Designing an antibody Fv against a bacterial cytochrome c

The binder covers a surface of cytochrome c from Pseudomonadota that consists of a helical stretch, the loop that follows it, and a second loop from later in the chain. This patch mixes small and nonpolar side chains with charged ones and with accessible backbone groups. The structures and binding effects described here may be plausible, but all are computed rather than measured.

Target sequence: MRLKTHFCTTALIALSASLLACQEPAEPEAPVPGRWYTATQASSGEGLFQAHCASCHGDRAQGLAEDWRKTDADGNYPPPPLNGSAHAWHHPMAVLQRTIVNGGAPVSGVMPGFGETLSEAEVRAVIAYFQSLWADETYARWQEINAR

Starting design: VH: DVQLQESGPSLVKPSQTLSLTCSVTGDSLRNMAISWIRKFPGNRLEYMGYVAAGNYTYYNPSLKSRISITRDTSKNQYYLDLNSVTTEDTATYYCANGPLYYWGQGTLVTVSA VL: DIVLTQSPATLSVTPGNSVSLSCRASQSIGDYLHWYQQKSHESPRLLIKYASTLESGIPSRFRGRGRGTRFRLSINSVETEDFGMYFCQQSKLQPFTFGGGTKLEIK

This is the structural model for those sequences.
């Protein structure tokens, strides 16, 4: 049985209980079954992804190049899919976070870093969004990698 | 509540550079990616390109030698420069967010001697 | 580039009747097809994402369907505010491309 109460406000009255109803703090949202993230994290991550990531990766993280494995005319790889069909699931959470924060420059990639634009919580929300697009099998493989 | 507003001159002479500004306001995140699109007389729409964080850009190959899309993060403004314009560049120019969900009002630019 | 071909170019309709607009892609684009409305002196307004997902705030009389190369936008019981231009747009590959548009006008 879920109980919601509010913090009490007891000021003014000596004897009227009905005016002093307490309000309970909101309960933390449970994670999506089998996932680390909540539905709210994935939803807020979708908005952040659309603002910062979708122009390069597609708004469902599908990639926007015909073949992401081939370099462009400037010798750079295009932004890959993040929807589980490419290499993102090979990397543990810490690597996914560092890649977003620092960008591709540490490994000679062209992706910008977002450490000055996105908070740590927002980076996690973005990861939640694109992981929400992963099939359960792909997520489970990632989960094993992440646990190491 | 993101709002986009294009501004710039409405008349540009051939061979000059067309320069437009997109101002972004509202409860937006800084450094959002912005796309530019134009609509020609006769209702043909053309995707021009985008700029994203770190000044990463994509340009439609049809425009690559003439287009530059830049930004000023301190002003939350984005800029389109199109060089060496001809009368064929007469169009209404729009800015929009990366996936094109929200569009600015548009600004008509006429290229004429 | 992926070419999108819209038909008909113009569609005349009496308010209250239903219409259907067509968009055909030069190659398969899955469901990466979006529909926009543009009324006179306004910017494009997103109606439908991913072939069939109605955008928030868009009336339920609008319906999209299709996958691959053939897509349709239906408007049940057209209202006077529905007249204007309709464009399809693909987001499968850059550069994004648009159809040539269908003008919906009063009969």
């Amino acid at each position: 049985m879920r109980l919601k109460t509010h913090f009490c406000t007891t000021a003014l009255i000596a004897l009227s209980a009905s005016l002093l109803a307490c309000q309970e703090p909101a309960e933390p949202e449970a994670p999506v079954p089998g996932r680390w993230y909540t539905a709210t994290q994935a939803s807020s991550g979708e908005g952040l992804f659309q603002a910062h990531c979708a122009s390069c990766h597609g708004d469902r993280a599908q990639g926007l190049a015909e073949d992401w494995r081939k370099t462009d005319a400037d010798g750079n790889y295009p932004p890959p899919p993040l929807n589980g069909s490419a290499h993102a699931w090979h990397h543990p959470m810490a690597v996914l976070q560092r890649t977003i924060v620092n960008g591709g420059a540490p490994v000679s990639g062209v992706m910008p870093g977002f450490g000055e634009t996105l908070s740590e919580a927002e980076v996690r929300a973005v990861i939640a969004y694109f992981q929400s697009l992963w099939a359960d099998e792909t997520y489970a493989r990632w989960q094993e990698i992440n646990a190491r | 509540d993101v709002q986009l507003q294009e501004s710039g001159p409405s008349l540009v002479k051939p061979s000059q550079t067309l320069s437009l500004t997109c101002s972004v306001t509202g409860d937006s995140l800084r450094n959002m990616a912005i796309s530019w699109i134009r609509k020609f007389p006769g209702n043909r729409l053309e995707y021009m390109g985008y700029v994203a964080a770190g000044n990463y850009t994509y340009y439609n190959p049809s425009l690559k030698s003439r287009i530059s899309i830049t930004r000023d993060t301190s002003k939350n403004q984005y800029y389109l420069d199109l060089n060496s314009v001809t009368t064929e560049d007469t169009a209404t120019y729009y800015c929009a967010n990366g996936p094109l969900y929200y569009w600015g009002q548009g600004t008509l630019v006429t290229v004429s001697a | 580039d992926i070419v999108l071909t819209q038909s008909p170019a113009t569609l005349s309709v009496t308010p209250g009747n239903s219409v259907s607009l067509s968009c055909r892609a030069s190659q398969s684009i899955g469901d990466y097809l979006h529909w926009y409305q543009q009324k006179s002196h306004e910017s494009p307004r997103l109606l439908i994402k991913y072939a069939s997902t109605l955008e928030s705030g868009i009336p339920s009389r609008f319906r999209g369907r299709g996958r691959g190369t053939r897509f349709r936008l239906s408007i049940n019981s057209v209202e006077t505010e529905d007249f204007g231009m309709y464009f399809c747009q693909q987001s499968k590959l850059q550069p994004f491309t648009f159809g040539g548009g269908t003008k919906l006008e009063i009969k």

Binder residues carry the prefix H: for the heavy chain or L: for the light chain, and target residues carry none. Numbering runs sequentially along each chain and follows no antibody scheme.

In the starting design, the heavy chain meets the helical residues Gln50 to Cys56 and the nonpolar loop residues Val110, Pro112 and Phe114. The light chain covers the loop from Asp59 to Glu66. Each variant is made from the best design so far and compared with it.

1. H:Met32Gln, in CDR-H1, comes out behind in the prediction. Glutamine rests against Ala51 as methionine does, but the backbone hydrogen bond between H:Ala33 and Ala51 disappears, and H:Pro99 loses its packing against Ala54 and Asp59. A polar amide may suit the methyl group of Ala51 less well, unsettling the neighbouring contacts.

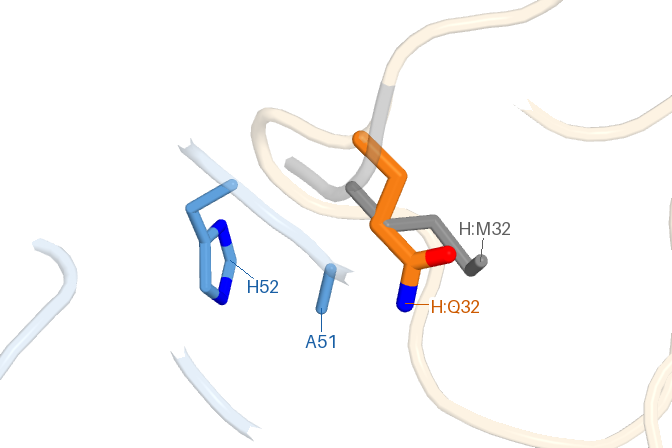
H:Met32Gln beside Ala51 and His52, with the old side chain in gray, the new one in orange and target residues in blue. Each close-up shows one of several predicted models, with close polar atoms joined by dashes; the description keeps to bonds found in a majority of the models.

2. H:Tyr50Met, in CDR-H2, is predicted to diminish binding greatly. The tyrosine lies against Ser55 and Cys56 and hydrogen bonds to the Ser55 backbone. With methionine, the binder cannot be placed reliably, so its new contacts are unknown. A flexible thioether chain is probably a poor substitute for a rigid ring bearing a hydroxyl.

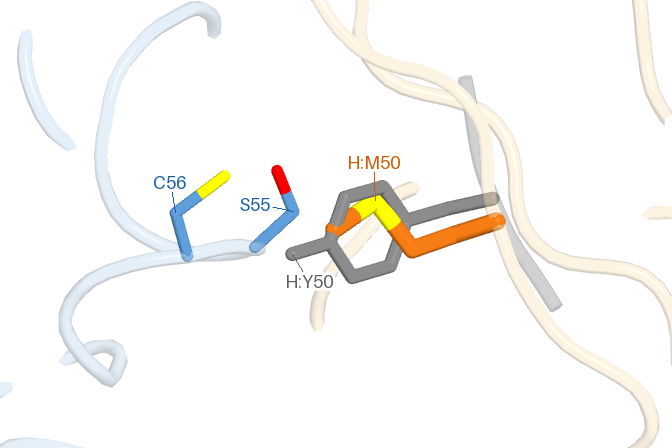
H:Tyr50Met with target residues Ser55 and Cys56.

3. For H:Gly98Tyr, in CDR-H3, the predicted effect is negative. Glycine only grazes Ser55, whereas tyrosine hydrogen bonds to the Ala54 backbone and packs against Ala54, Ser55, Asp59 and Leu64. Meanwhile, H:Tyr50 loses Cys56, H:Ala53 loses Pro112 and H:Tyr56 loses Val110. The added bulk seems to displace CDR-H2, so a residue's new contacts must be weighed against their cost elsewhere.

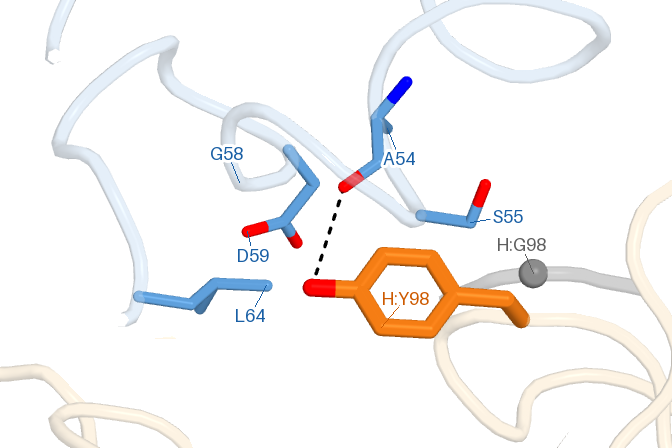
H:Gly98Tyr among Ala54, Ser55, Gly58, Asp59 and Leu64.

4. H:Pro99Met, also in CDR-H3, gives a poorer predicted binder. Proline fits against Ala54 and Asp59, while the longer methionine hardly reaches either, and H:Tyr101 no longer packs against Gln50. The compact proline ring may both fit this surface and hold the loop in shape.

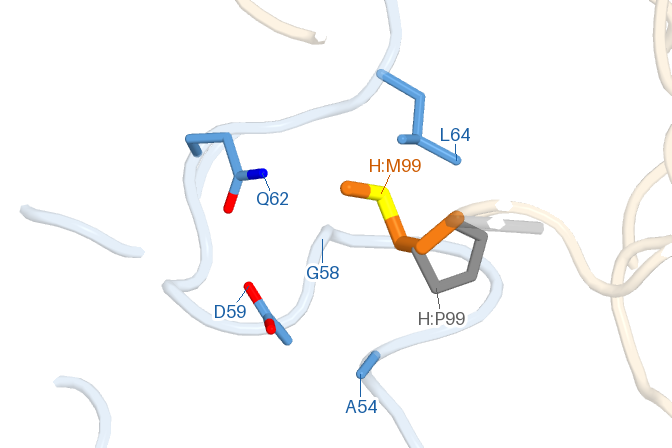
H:Pro99Met near Ala54, Asp59, Gln62 and Leu64, with the old binder superimposed on the new pose.

5. L:Ser91Ala, in CDR-L3, comes out ahead in the prediction. Serine makes only glancing contact with Gln62 and Leu64, whereas the alanine backbone hydrogen bonds to Gln62. Asp59 loses its contact with H:Pro99 but gains packing from H:Tyr101 and a hydrogen bond from L:His34, and H:Lys64 forms a salt bridge with Asp74. Removing the hydroxyl plausibly lets the binder settle better against this target loop. The mutation is carried forward.

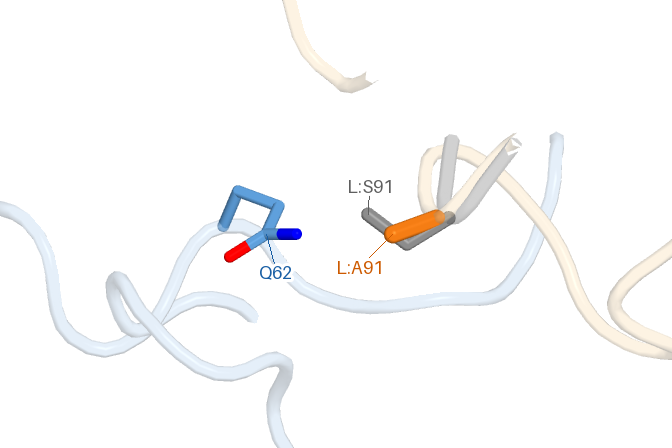
L:Ser91Ala next to Gln62.

6. L:Tyr32Asn, in CDR-L1, leaves predicted binding about the same. The ring's packing against Arg60 and Gln62 gives way to a hydrogen bond with Arg60. The recently gained bonds of L:His34, L:Ala91 and H:Lys64 also vanish, and the contacts do not explain why this costs so little. Tyrosine stays.

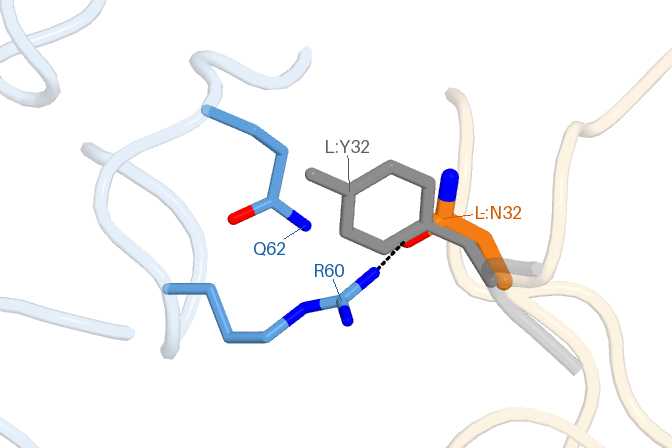
L:Tyr32Asn with Arg60 and Gln62.

7. With H:Ala33Ser, in CDR-H1, the predicted effect is neutral. Serine preserves the backbone hydrogen bond to Ala51 and adds a hydrogen bond to Ser55. H:Pro99 regains Asp59, while the H:Lys64 salt bridge is lost. The new bond may only repay the cost of taking a hydroxyl out of water, and the mutation is not kept.

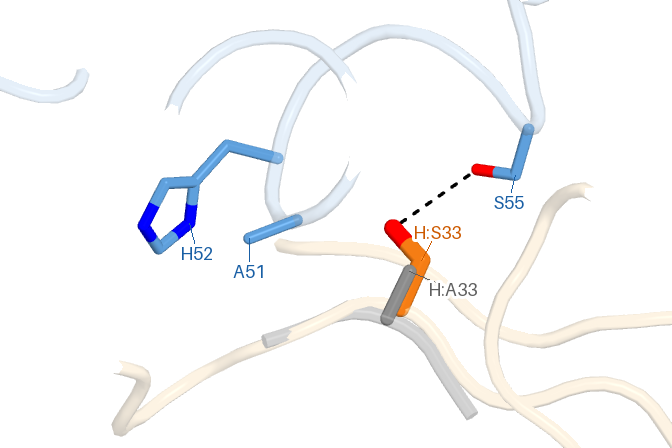
H:Ala33Ser alongside Ala51, His52 and Ser55.

8. H:Tyr56Asp, in CDR-H2, is predicted to diminish binding. Tyrosine spans Cys56 and Val110, but aspartate merely brushes Cys56. A short, charged side chain is likely unable to cover this nonpolar patch as a broad ring does.

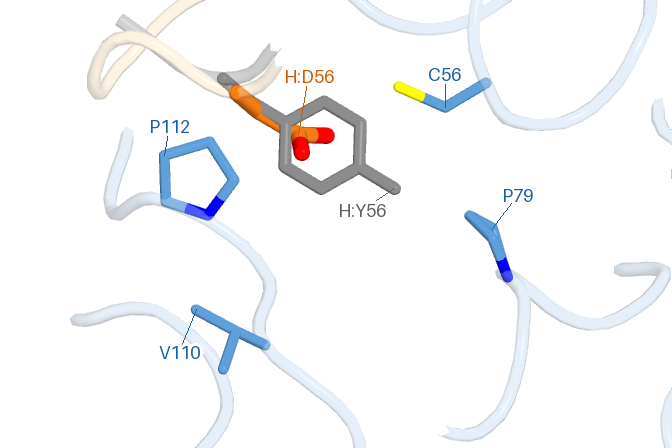
H:Tyr56Asp with Cys56, Pro79, Val110 and Pro112.

9. H:Tyr50Glu falls far behind in the prediction. In place of the CDR-H2 tyrosine's defined fit on Ser55 and Cys56, there is no trustworthy arrangement of the complex. Charged glutamate has no ring and cannot donate a hydrogen bond, and burying it here would probably be costly.

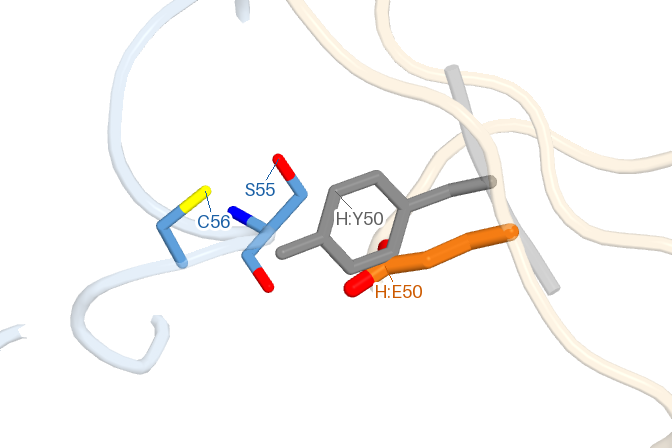
H:Tyr50Glu beside Ser55 and Cys56.

10. H:Leu29Glu, in CDR-H1, comes out about level in the prediction. Leucine skims Leu48, Ala51 and His52, and glutamate skims only His52, while H:Pro99 trades Gln50 for Asp59. The side chain appears too loosely engaged in this design for its chemistry to matter much. Leucine is retained.

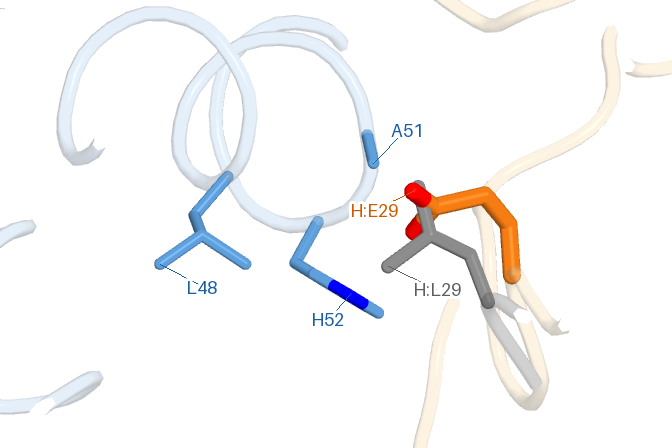
H:Leu29Glu near Leu48, Ala51 and His52.

11. H:Tyr50Leu is a much poorer predicted binder. Again the complex is too uncertain to show what replaces the contacts with Ser55 and Cys56. Since leucine and methionine fare as badly as glutamate in broad terms, nonpolar character alone seems insufficient. All of these remove both ring and hydroxyl, so the two contributions cannot be separated.

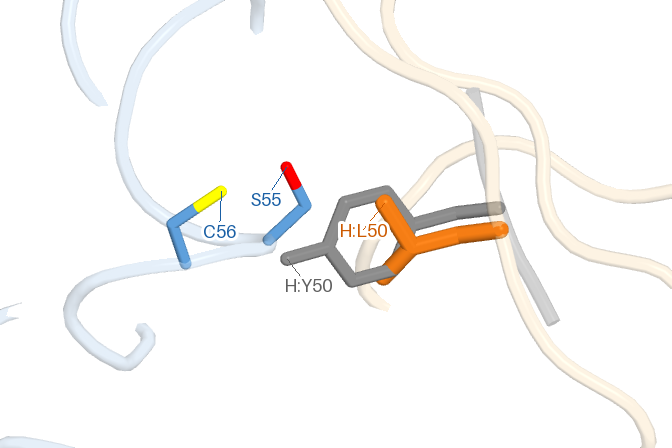
H:Tyr50Leu shown with Ser55 and Cys56.

12. H:Met32Pro, in CDR-H1, is predicted to boost binding. Proline keeps the contact with Ala51, and the changes occur around it. H:Leu29 now packs against Ala51 and hydrogen bonds through its backbone to His52, while H:Arg30 bonds to the Thr117 backbone. H:Asn31 gives up its bonds to His52 and Thr117, and the H:Lys64 salt bridge goes. Methionine, glutamine and proline all touch Ala51, so proline's advantage probably lies in how it shapes the loop. It joins L:Ser91Ala in the best design so far.

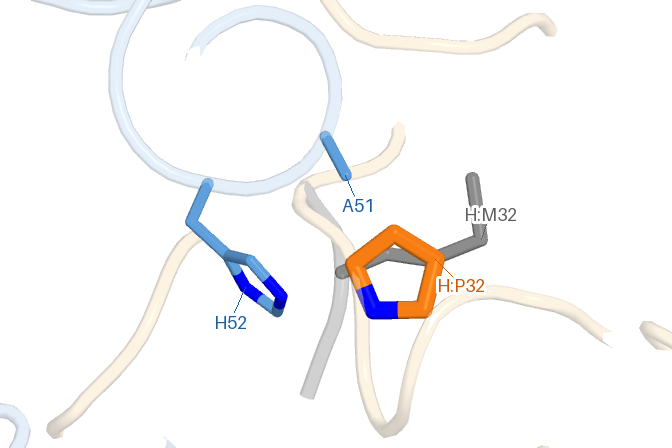
H:Met32Pro next to Ala51 and His52.

13. For L:Tyr50Trp, in CDR-L2, the predicted effect is positive. Like tyrosine, tryptophan hydrogen bonds to Asp59 and lies against Asp59 and Arg60, so the contacts alone do not explain the gain. The indole may offer Arg60 a broader face while still supplying a donor to the Asp59 carboxylate. This mutation is also kept.

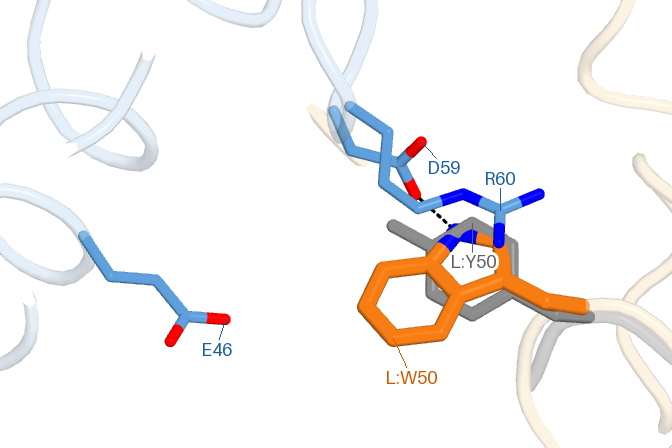
L:Tyr50Trp with Glu46, Asp59 and Arg60.

14. L:Asp31Glu, in CDR-L1, makes no clear difference to predicted binding. Aspartate forms a salt bridge with Arg60, whereas the longer glutamate finds no lasting partner on the target. The bridge may contribute little, as is common for charge pairs that compete with water. Aspartate remains.

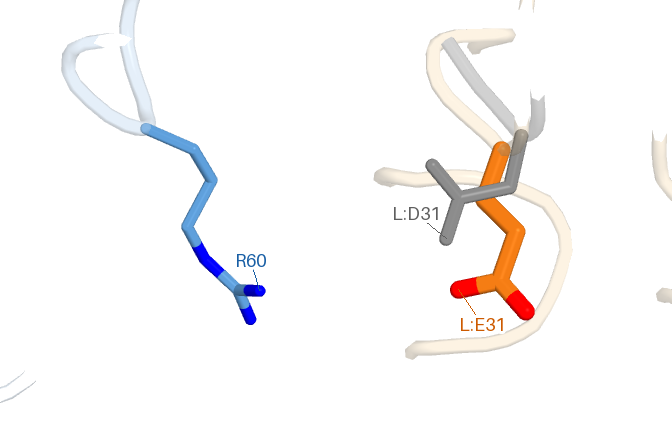
L:Asp31Glu and target residue Arg60.

The best design overall combines H:Met32Pro + L:Tyr50Trp + L:Ser91Ala. It comes out far ahead of the starting design in the prediction, and its interface is modelled with confidence.

Final design: VH: DVQLQESGPSLVKPSQTLSLTCSVTGDSLRNPAISWIRKFPGNRLEYMGYVAAGNYTYYNPSLKSRISITRDTSKNQYYLDLNSVTTEDTATYYCANGPLYYWGQGTLVTVSA VL: DIVLTQSPATLSVTPGNSVSLSCRASQSIGDYLHWYQQKSHESPRLLIKWASTLESGIPSRFRGRGRGTRFRLSINSVETEDFGMYFCQQAKLQPFTFGGGTKLEIK

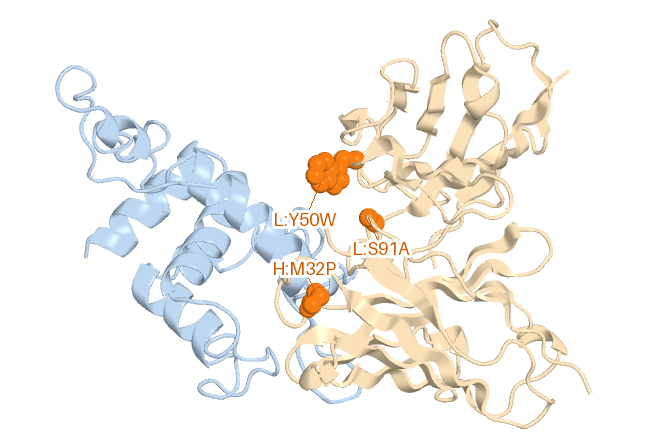
The whole final complex, with the target in pale blue, the binder in pale orange and side chains that differ from the start as orange spheres.

On the heavy chain, the predictions favor tyrosines in CDR-H2: above all H:Tyr50 over Ser55 and Cys56, and also H:Tyr56 over Cys56 and Val110. Along the helical stretch they favor compact residues, with H:Pro32 against Ala51, H:Pro99 against Gln50 and Ala54, and alanine or serine at H:33, whose backbone bonds to Ala51.

At the loop from Asp59 to Glu66, they favor a large aromatic hydrogen bond donor, L:Trp50, which joins H:Tyr101 and L:His34 around Asp59. They also favor the small, nonpolar L:Ala91 beside Gln62. L:Gln94 and L:Phe96 cover Leu64, although no variant tests them, and the CDR-L1 contacts with Arg60 tolerate the changes tried.

The predictions argue against replacing the CDR-H2 rings with the aliphatic or acidic residues tried, placing bulky or long side chains at H:98 and H:99, or putting glutamine at H:32. Overall, they favor preserving aromatic packing and refining loop fit over simply adding contacts.